The target is the transcriptional regulator MntR from Caldisericota.

Target sequence: MQYTKSIEDYLEAIFVVREQKGYVRVKDIADLLNVKLPSVTEIIKKMQESGLIEHTPYGEIKLTEIGENVGRNVWQKHKALYEFLKDYLKVDDDTAFKEACLIEHSVSQDTIEKLKEFLKNLEEK

Starting antibody Fv, numbered sequentially along each chain: VH: QVQLVQSGAEVKKPGASVKVSCKASGYNFKLYNINWMRQAPGQGLEWMGWIHAKFGILKYADKFQGRVTFTLDTSISTAYMELSRLRSDDTAVYYCARNLWKIFYPDYWGQGTLVTVSS VL: DVVMTQSPLSLPVTLGQPASISCRSSQSLVDYVGNNFLHWYLQKPGQSPQLLIYKASNRFSGVPDRFSGSGSGTDFTLKISRVEAEDVGVYYCMQTLYPSYTFGQGTKLEIK

Predicted complex (target, then binder):
Amino acid sequence: MQYTKSIEDYLEAIFVVREQKGYVRVKDIADLLNVKLPSVTEIIKKMQESGLIEHTPYGEIKLTEIGENVGRNVWQKHKALYEFLKDYLKVDDDTAFKEACLIEHSVSQDTIEKLKEFLKNLEEK
Amino acid sequence: QVQLVQSGAEVKKPGASVKVSCKASGYNFKLYNINWMRQAPGQGLEWMGWIHAKFGILKYADKFQGRVTFTLDTSISTAYMELSRLRSDDTAVYYCARNLWKIFYPDYWGQGTLVTVSS
Amino acid sequence: DVVMTQSPLSLPVTLGQPASISCRSSQSLVDYVGNNFLHWYLQKPGQSPQLLIYKASNRFSGVPDRFSGSGSGTDFTLKISRVEAEDVGVYYCMQTLYPSYTFGQGTKLEIK
Repeated sequence: MQYTKSIEDYLEAIFVVREQKGYVRVKDIADLLNVKLPSVTEIIKKMQESGLIEHTPYGEIKLTEIGENVGRNVWQKHKALYEFLKDYLKVDDDTAFKEACLIEHSVSQDTIEKLKEFLKNLEEK
Repeated sequence: QVQLVQSGAEVKKPGASVKVSCKASGYNFKLYNINWMRQAPGQGLEWMGWIHAKFGILKYADKFQGRVTFTLDTSISTAYMELSRLRSDDTAVYYCARNLWKIFYPDYWGQGTLVTVSS
Repeated sequence: DVVMTQSPLSLPVTLGQPASISCRSSQSLVDYVGNNFLHWYLQKPGQSPQLLIYKASNRFSGVPDRFSGSGSGTDFTLKISRVEAEDVGVYYCMQTLYPSYTFGQGTKLEIK
């Protein structure tokens, strides 16, 4: 399934906040992504209708299995791209982070796996 | 060059509060969490929590819940940790350290701030 | 809380010889995709901790290649292939999978 950059950003943010904080509220996501609450509420509604999240009244967001897979996969792409940019290409931390955030939506999982394998083979040589 | 510069040493009496500052420079403050750790004399490291430098989303370690408060002044790229109702066993060096909000390992640390709690 | 147990707590080493430090966690530190959220720090005398190894086996920028990390799940090892004088200090493992994040007790490496 293909999802928009915006949906992928939201699912990644929800996944990351859950892993670090243990629960996720709409306000956490709005603050983290620097988006106004009405815009977040609209996207939350779309994601719930698409079976990506469950949203309880008054703010807690829970990922479904599908939503969790998308969010986790985008986050994994981010980490691989950030590592490549920072540690191999020596791009500064802030630029590597921002560019990884942009690129992660434009690459397939297969490309990321091949990148990881390429980097592993470089270190073995 | 990444720097985290902390406020100077403090001496406090039991029951008081202390507020330690951590001023960041040389990087984009808003992309990082600031973690707080402490180290009692001759002892190991203890994590106190983190705060997102731009948005204030935070997590406190359970041990400190109710006594610690993290705040920010983003206009001067500074994080604060306030610990209340101090006890003698709160005597420690307090550290701040950063991590990218999606990358969960502190990389650069402040120089530390000694807080001594004595009667 | 996840308990992190290091051994040994004191490690006297002859210059030029290898050193090995163990860290064991009370819970698995591997996430859904196989990343181990276990990191190693060195605190040299009078200094702040500095990152050596992140996610079990990745050397941080500027860390000499004589340092390596290995392990998965609950058992992790930091190795120094040849100890140098500047390696003196206290080594800590840290887990960041489960808040509250926790450190091992520390391993003090000394030159004998």

All structures and binding effects here are computed rather than measured, and may be mistaken.

The first mutant combines heavy-chain Tyr105Phe with light-chain Tyr32Phe and is predicted to perform far worse than the starting design. In CDR-H3, Tyr105 only grazes target Tyr82, while Tyr32 in CDR-L1 rests against target Phe15 and Arg72. Each replacement removes just a hydroxyl, yet no reliable complex emerges, and neither can be blamed alone. The starting sequence remains the working design.

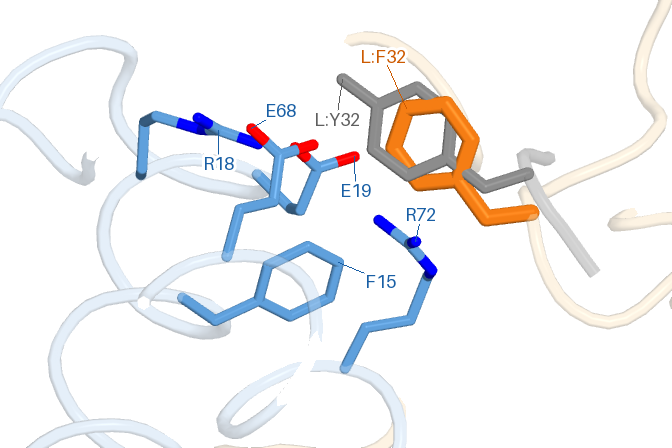
Light-chain Tyr32Phe is overlaid on the earlier pose, with the old side chain gray, the new one orange, and target residues including Phe15 and Arg72 blue. Dashes in these pictures mark polar contacts in a single prediction; the text counts only contacts that most of the models share.

Heavy-chain Trp50Tyr ranks far below the working design in predicted binding. This CDR-H2 tryptophan lies against target Gln20. The smaller tyrosine ring may cover the glutamine less well, although the mutant's placement is too uncertain to show this. Tryptophan stays.

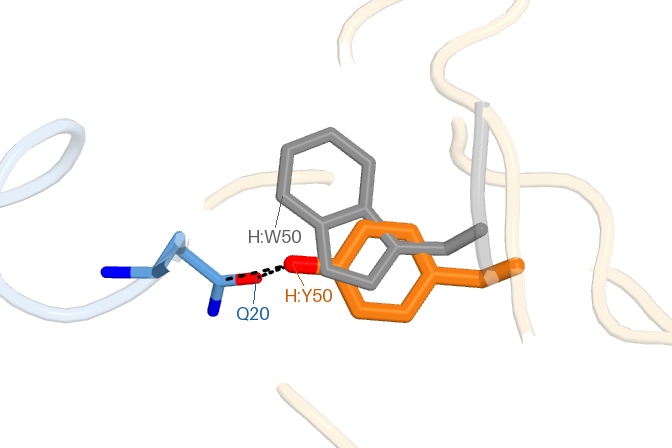
Heavy-chain Trp50Tyr is shown beside target Gln20.

With light-chain Tyr101Thr, the antibody is expected to bind far less tightly. The CDR-L3 tyrosine forms a hydrogen bond to target Gln20. Threonine also carries a hydroxyl but probably cannot reach as far; there is no trustworthy pose to confirm it. The replacement is dropped.

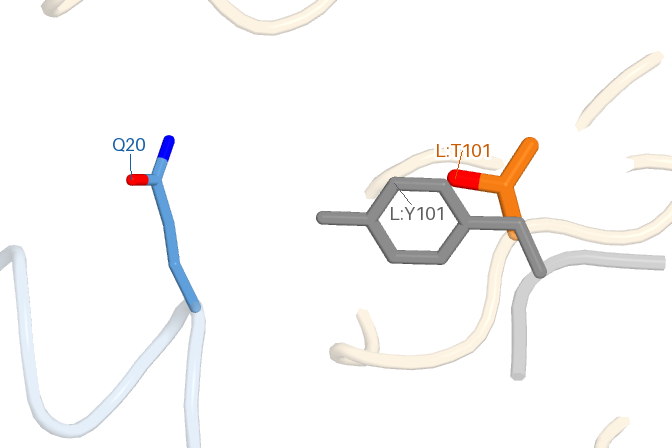
Light-chain Tyr101Thr is shown beside target Gln20.

The heavy-chain Lys102Gln mutant is predicted to bind far less strongly than the working design. From CDR-H3, the lysine forms salt bridges with target Glu12 and Glu104, nestles among Trp75, His78 and Phe97, and makes a backbone hydrogen bond to Trp75. The mutant cannot be placed with confidence, plausibly because neutral glutamine cannot balance this acidic site. Lysine is retained.

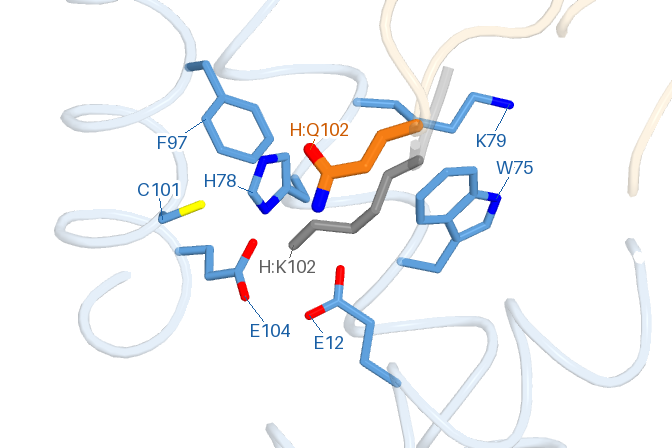
Heavy-chain Lys102Gln appears among target Glu12, Trp75, His78, Phe97 and Glu104.

Incorporating heavy-chain Phe55Ser is predicted to raise affinity. The CDR-H2 phenylalanine touches target Asp31, Leu32 and Asn34. Serine keeps the Asp31 contact, and neighboring heavy-chain Lys54 now meets Asn34. A small polar side chain may suit this partly polar patch better than an aromatic ring. This mutant becomes the working design.

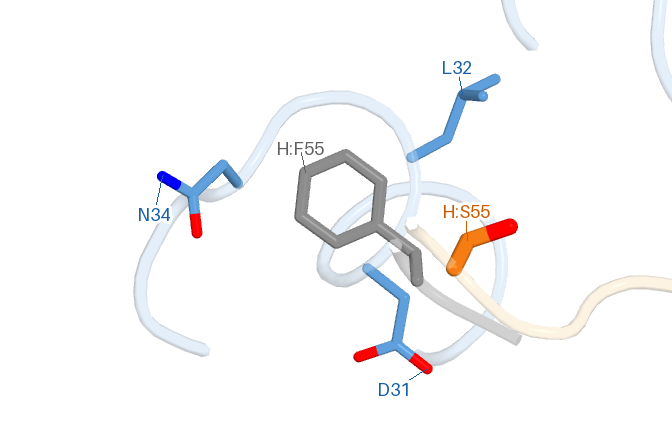
Heavy-chain Phe55Ser is shown with target Asp31, Leu32 and Asn34.

Modeled next are light-chain Pro99Glu and Tyr101Leu, which together appear to impair binding severely. Both original CDR-L3 residues meet target Gln20, proline by packing and tyrosine through a hydrogen bond. Leucine cannot supply that bond, and losing proline may loosen the loop, but the effects are not separated and no dependable pose results. Neither replacement is kept.

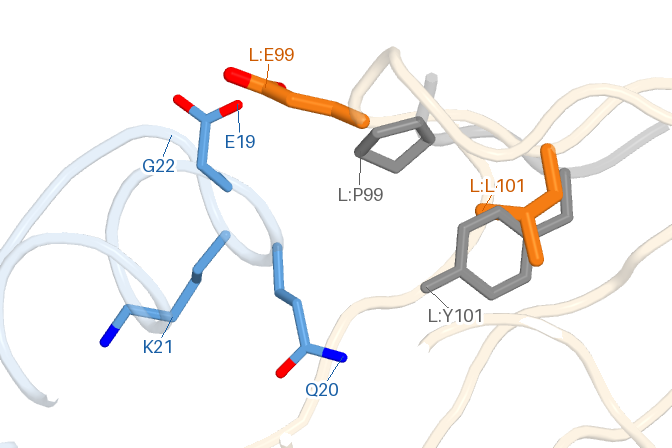
Light-chain Pro99Glu and Tyr101Leu appear with target Glu19, Gln20 and Lys21.

Against the target, the light-chain Phe60Tyr form is predicted to perform on a par with the working design. Either ring at this CDR-L2 position merely brushes target Lys86, so the added hydroxyl seems to have little to offer. Phenylalanine stays.

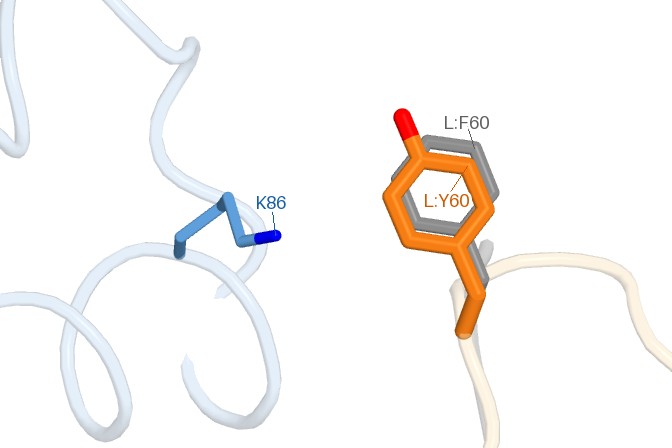
Light-chain Phe60Tyr is shown near target Lys86.

Heavy-chain Ser55Asn falls far short of the working design in computed binding. Serine sits against target Asp31, whereas the asparagine mutant has no well-defined bound position. Size alone cannot explain this, since the larger phenylalanine was accommodated, and polarity alone is evidently not enough. Serine is retained.

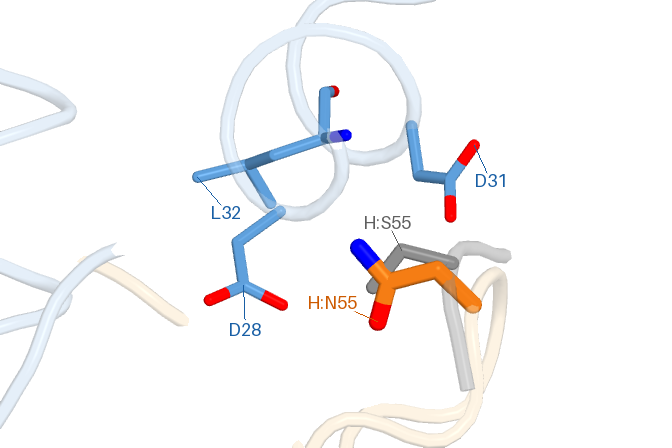
Heavy-chain Ser55Asn is shown with target Asp28, Asp31 and Leu32.

With light-chain Tyr32Ser and Phe37Glu, the antibody is predicted to bind far more tightly. Both lie in CDR-L1. Serine preserves the tyrosine's contact with target Arg72, while position 37 trades packing against target Trp75 for a salt bridge to Lys79. Light-chain Asp31 and Val33 now lean on target Trp75, and Val33 also picks up Arg72. The new charge pair and a closer-fitting loop may both contribute, though neither replacement is tested alone. Both enter the working design.

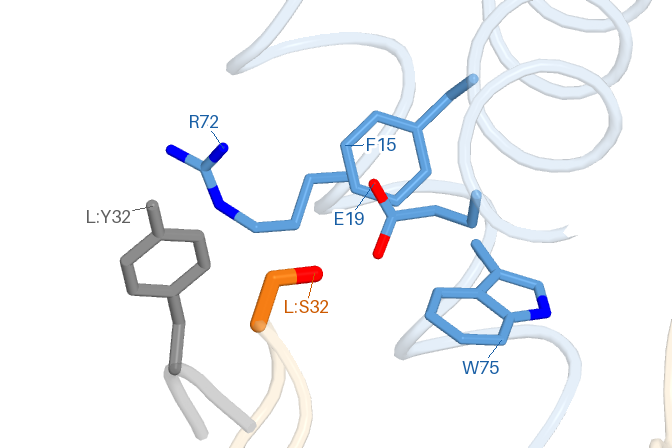
Light-chain Tyr32Ser appears with target Phe15, Glu19, Arg72 and Trp75, the old binder overlaid on the new pose.

The mutant carrying heavy-chain Ile57Val and Leu58Val is expected to bind far less strongly than the working design. In CDR-H2, position 57 still contacts target Lys21 and Asp28, and position 58 still skims Lys21. Elsewhere, heavy-chain Lys54 gains a hydrogen bond to target Asn34, while light-chain Asp31 and Tyr101 lose their packing with target Trp75 and Gln20, respectively. These shifts do not clearly explain so large a drop. The pair is discarded.

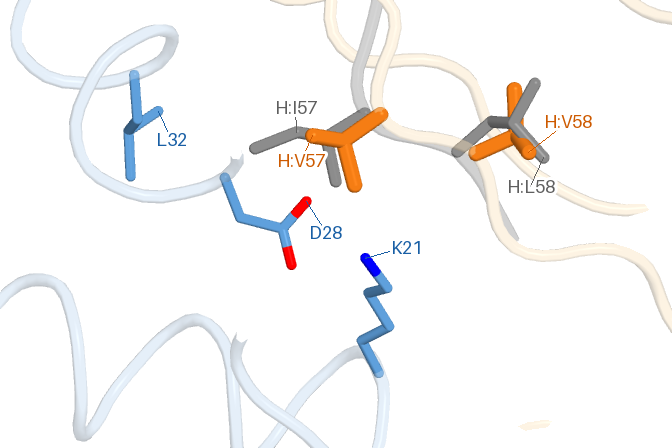
Heavy-chain Ile57Val and Leu58Val appear with target Lys21, Asp28 and Leu32.

Incorporating light-chain Asn58Asp leaves predicted affinity about the same. The CDR-L2 asparagine hardly reaches target Glu83, and aspartate puts a like charge near it. Any repulsion seems cheap at so marginal a contact. The working design is unchanged.

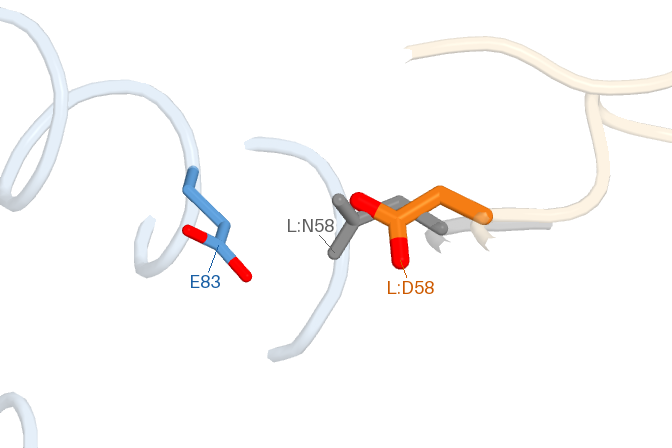
Light-chain Asn58Asp is shown near target Glu83.

When heavy-chain Tyr27Lys and Trp101Ser are modeled together, they appear to impair binding. Position 27 in CDR-H1 gives up only a faint contact with target Asp94. In CDR-H3, Trp101 covers target Ala13, Val16, Leu32 and Phe97, whereas serine scarcely reaches the surface. Heavy-chain His52 also loses target Leu32, and contacts around target Asp94 rearrange, including a new salt bridge from heavy-chain Arg98. Uncovering the hydrophobic patch is a likely cost, although this pair does not isolate it. Neither replacement is kept.

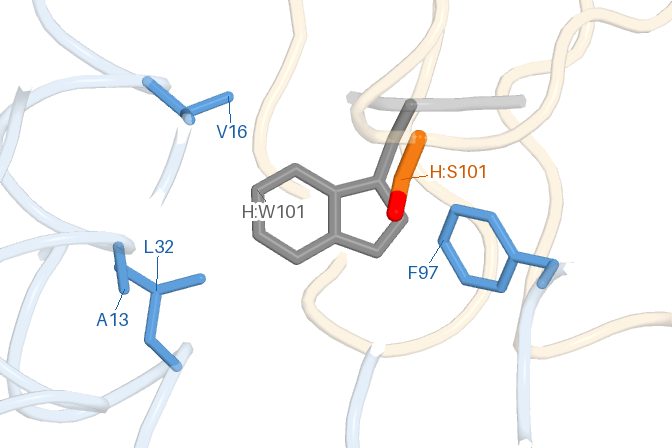
Heavy-chain Trp101Ser is shown with target Ala13, Val16, Leu32 and Phe97.

The heavy-chain Ile57Met form is predicted to perform about as well as the working design. Methionine keeps the contacts with target Lys21 and Asp28 and extends to Val17. Heavy-chain Trp50 gains target Lys21, but light-chain Tyr101 loses its packing against Gln20, so the changes may cancel. Isoleucine stays.

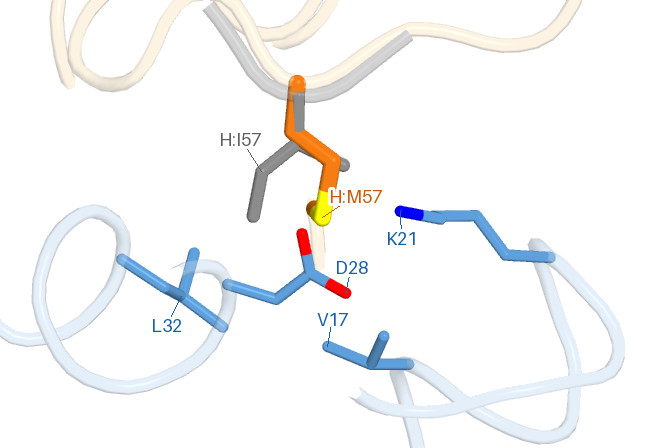
Heavy-chain Ile57Met is shown with target Val17, Lys21, Asp28 and Leu32.

Heavy-chain Phe104Arg trails the working design by a wide margin in predicted binding. The CDR-H3 phenylalanine fits against target Val16, Gln20 and Trp75; arginine makes only glancing contact with Glu19, Gln20 and Trp75. Heavy-chain Trp101 gains a backbone hydrogen bond to Gln20, but the light chain loses some packing at target Arg72, Trp75 and Asp87. A flexible, charged side chain is probably a poor substitute for the ring, which is retained.

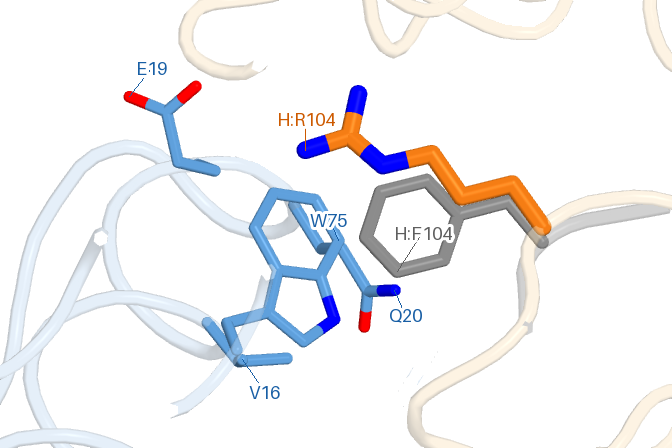
Heavy-chain Phe104Arg appears among target Val16, Glu19, Gln20 and Trp75.

With light-chain Asn35Asp, the antibody is expected to bind more tightly. The CDR-L1 asparagine already rests against target Lys79, and aspartate, nearly identical in shape, turns that contact into a salt bridge. The gain probably comes from adding a complementary charge without disturbing the fit. The replacement joins the working design.

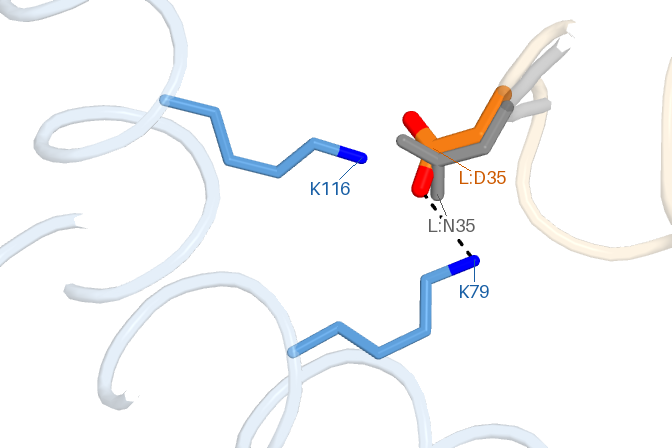
Light-chain Asn35Asp is shown with target Lys79 and Lys116.

The heavy-chain Trp101Val mutant is predicted to bind far less strongly than the working design. Where tryptophan spans target Ala13, Val16, Leu32 and Phe97, valine only grazes Leu32 and Phe97. Heavy-chain Phe104 gains target Glu19, but heavy-chain Tyr32 loses its hydrogen bond to Asp94, and heavy-chain His52 and light-chain Pro99 lose packing. Hydrophobicity without the broad indole ring seems insufficient, so tryptophan stays.

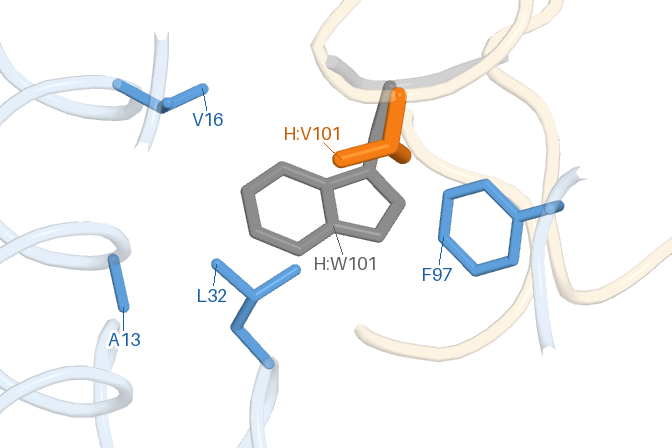
Heavy-chain Trp101Val is shown with target Ala13, Val16, Leu32 and Phe97.

The best design overall carries heavy-chain Phe55Ser and light-chain Tyr32Ser, Asn35Asp and Phe37Glu. It is predicted to bind far better than the starting antibody, with a confidently modeled interface.

Final sequence: VH: QVQLVQSGAEVKKPGASVKVSCKASGYNFKLYNINWMRQAPGQGLEWMGWIHAKSGILKYADKFQGRVTFTLDTSISTAYMELSRLRSDDTAVYYCARNLWKIFYPDYWGQGTLVTVSS VL: DVVMTQSPLSLPVTLGQPASISCRSSQSLVDSVGDNELHWYLQKPGQSPQLLIYKASNRFSGVPDRFSGSGSGTDFTLKISRVEAEDVGVYYCMQTLYPSYTFGQGTKLEIK

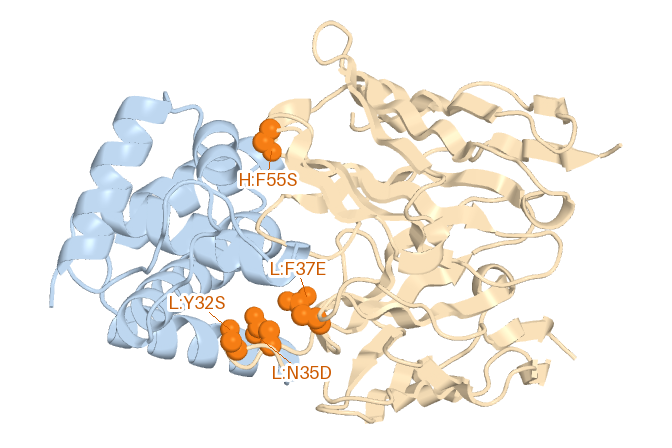
The final complex shows the target in pale blue, the antibody in pale orange, and side chains that differ from the start as orange spheres.

For this target, the predictions favor a CDR-H3 that combines large nonpolar side chains with a well-placed positive charge. Heavy-chain Trp101 covers target Ala13, Val16, Leu32 and Phe97, heavy-chain Phe104 meets Val16, Gln20 and Trp75, and heavy-chain Lys102 pairs with Glu12 and Glu104. They also favor an acidic CDR-L1, with light-chain Asp31, Asp35 and Glu37 gathered around target Lys79 and serine accepted at position 32. Target Gln20 is best served by keeping the rings of heavy-chain Trp50 and light-chain Tyr101, and serine is the best of the residues tried at heavy-chain position 55.

The predictions argue against shrinking heavy-chain Trp50, heavy-chain Trp101 or light-chain Tyr101. In the heavy chain, they also disfavor neutralizing Lys102, placing arginine at 104 or asparagine at 55, and shortening 57 and 58 together. Methionine at heavy-chain position 57 and the conservative replacements at peripheral light-chain positions 58 and 60 are tolerated but bring no predicted gain.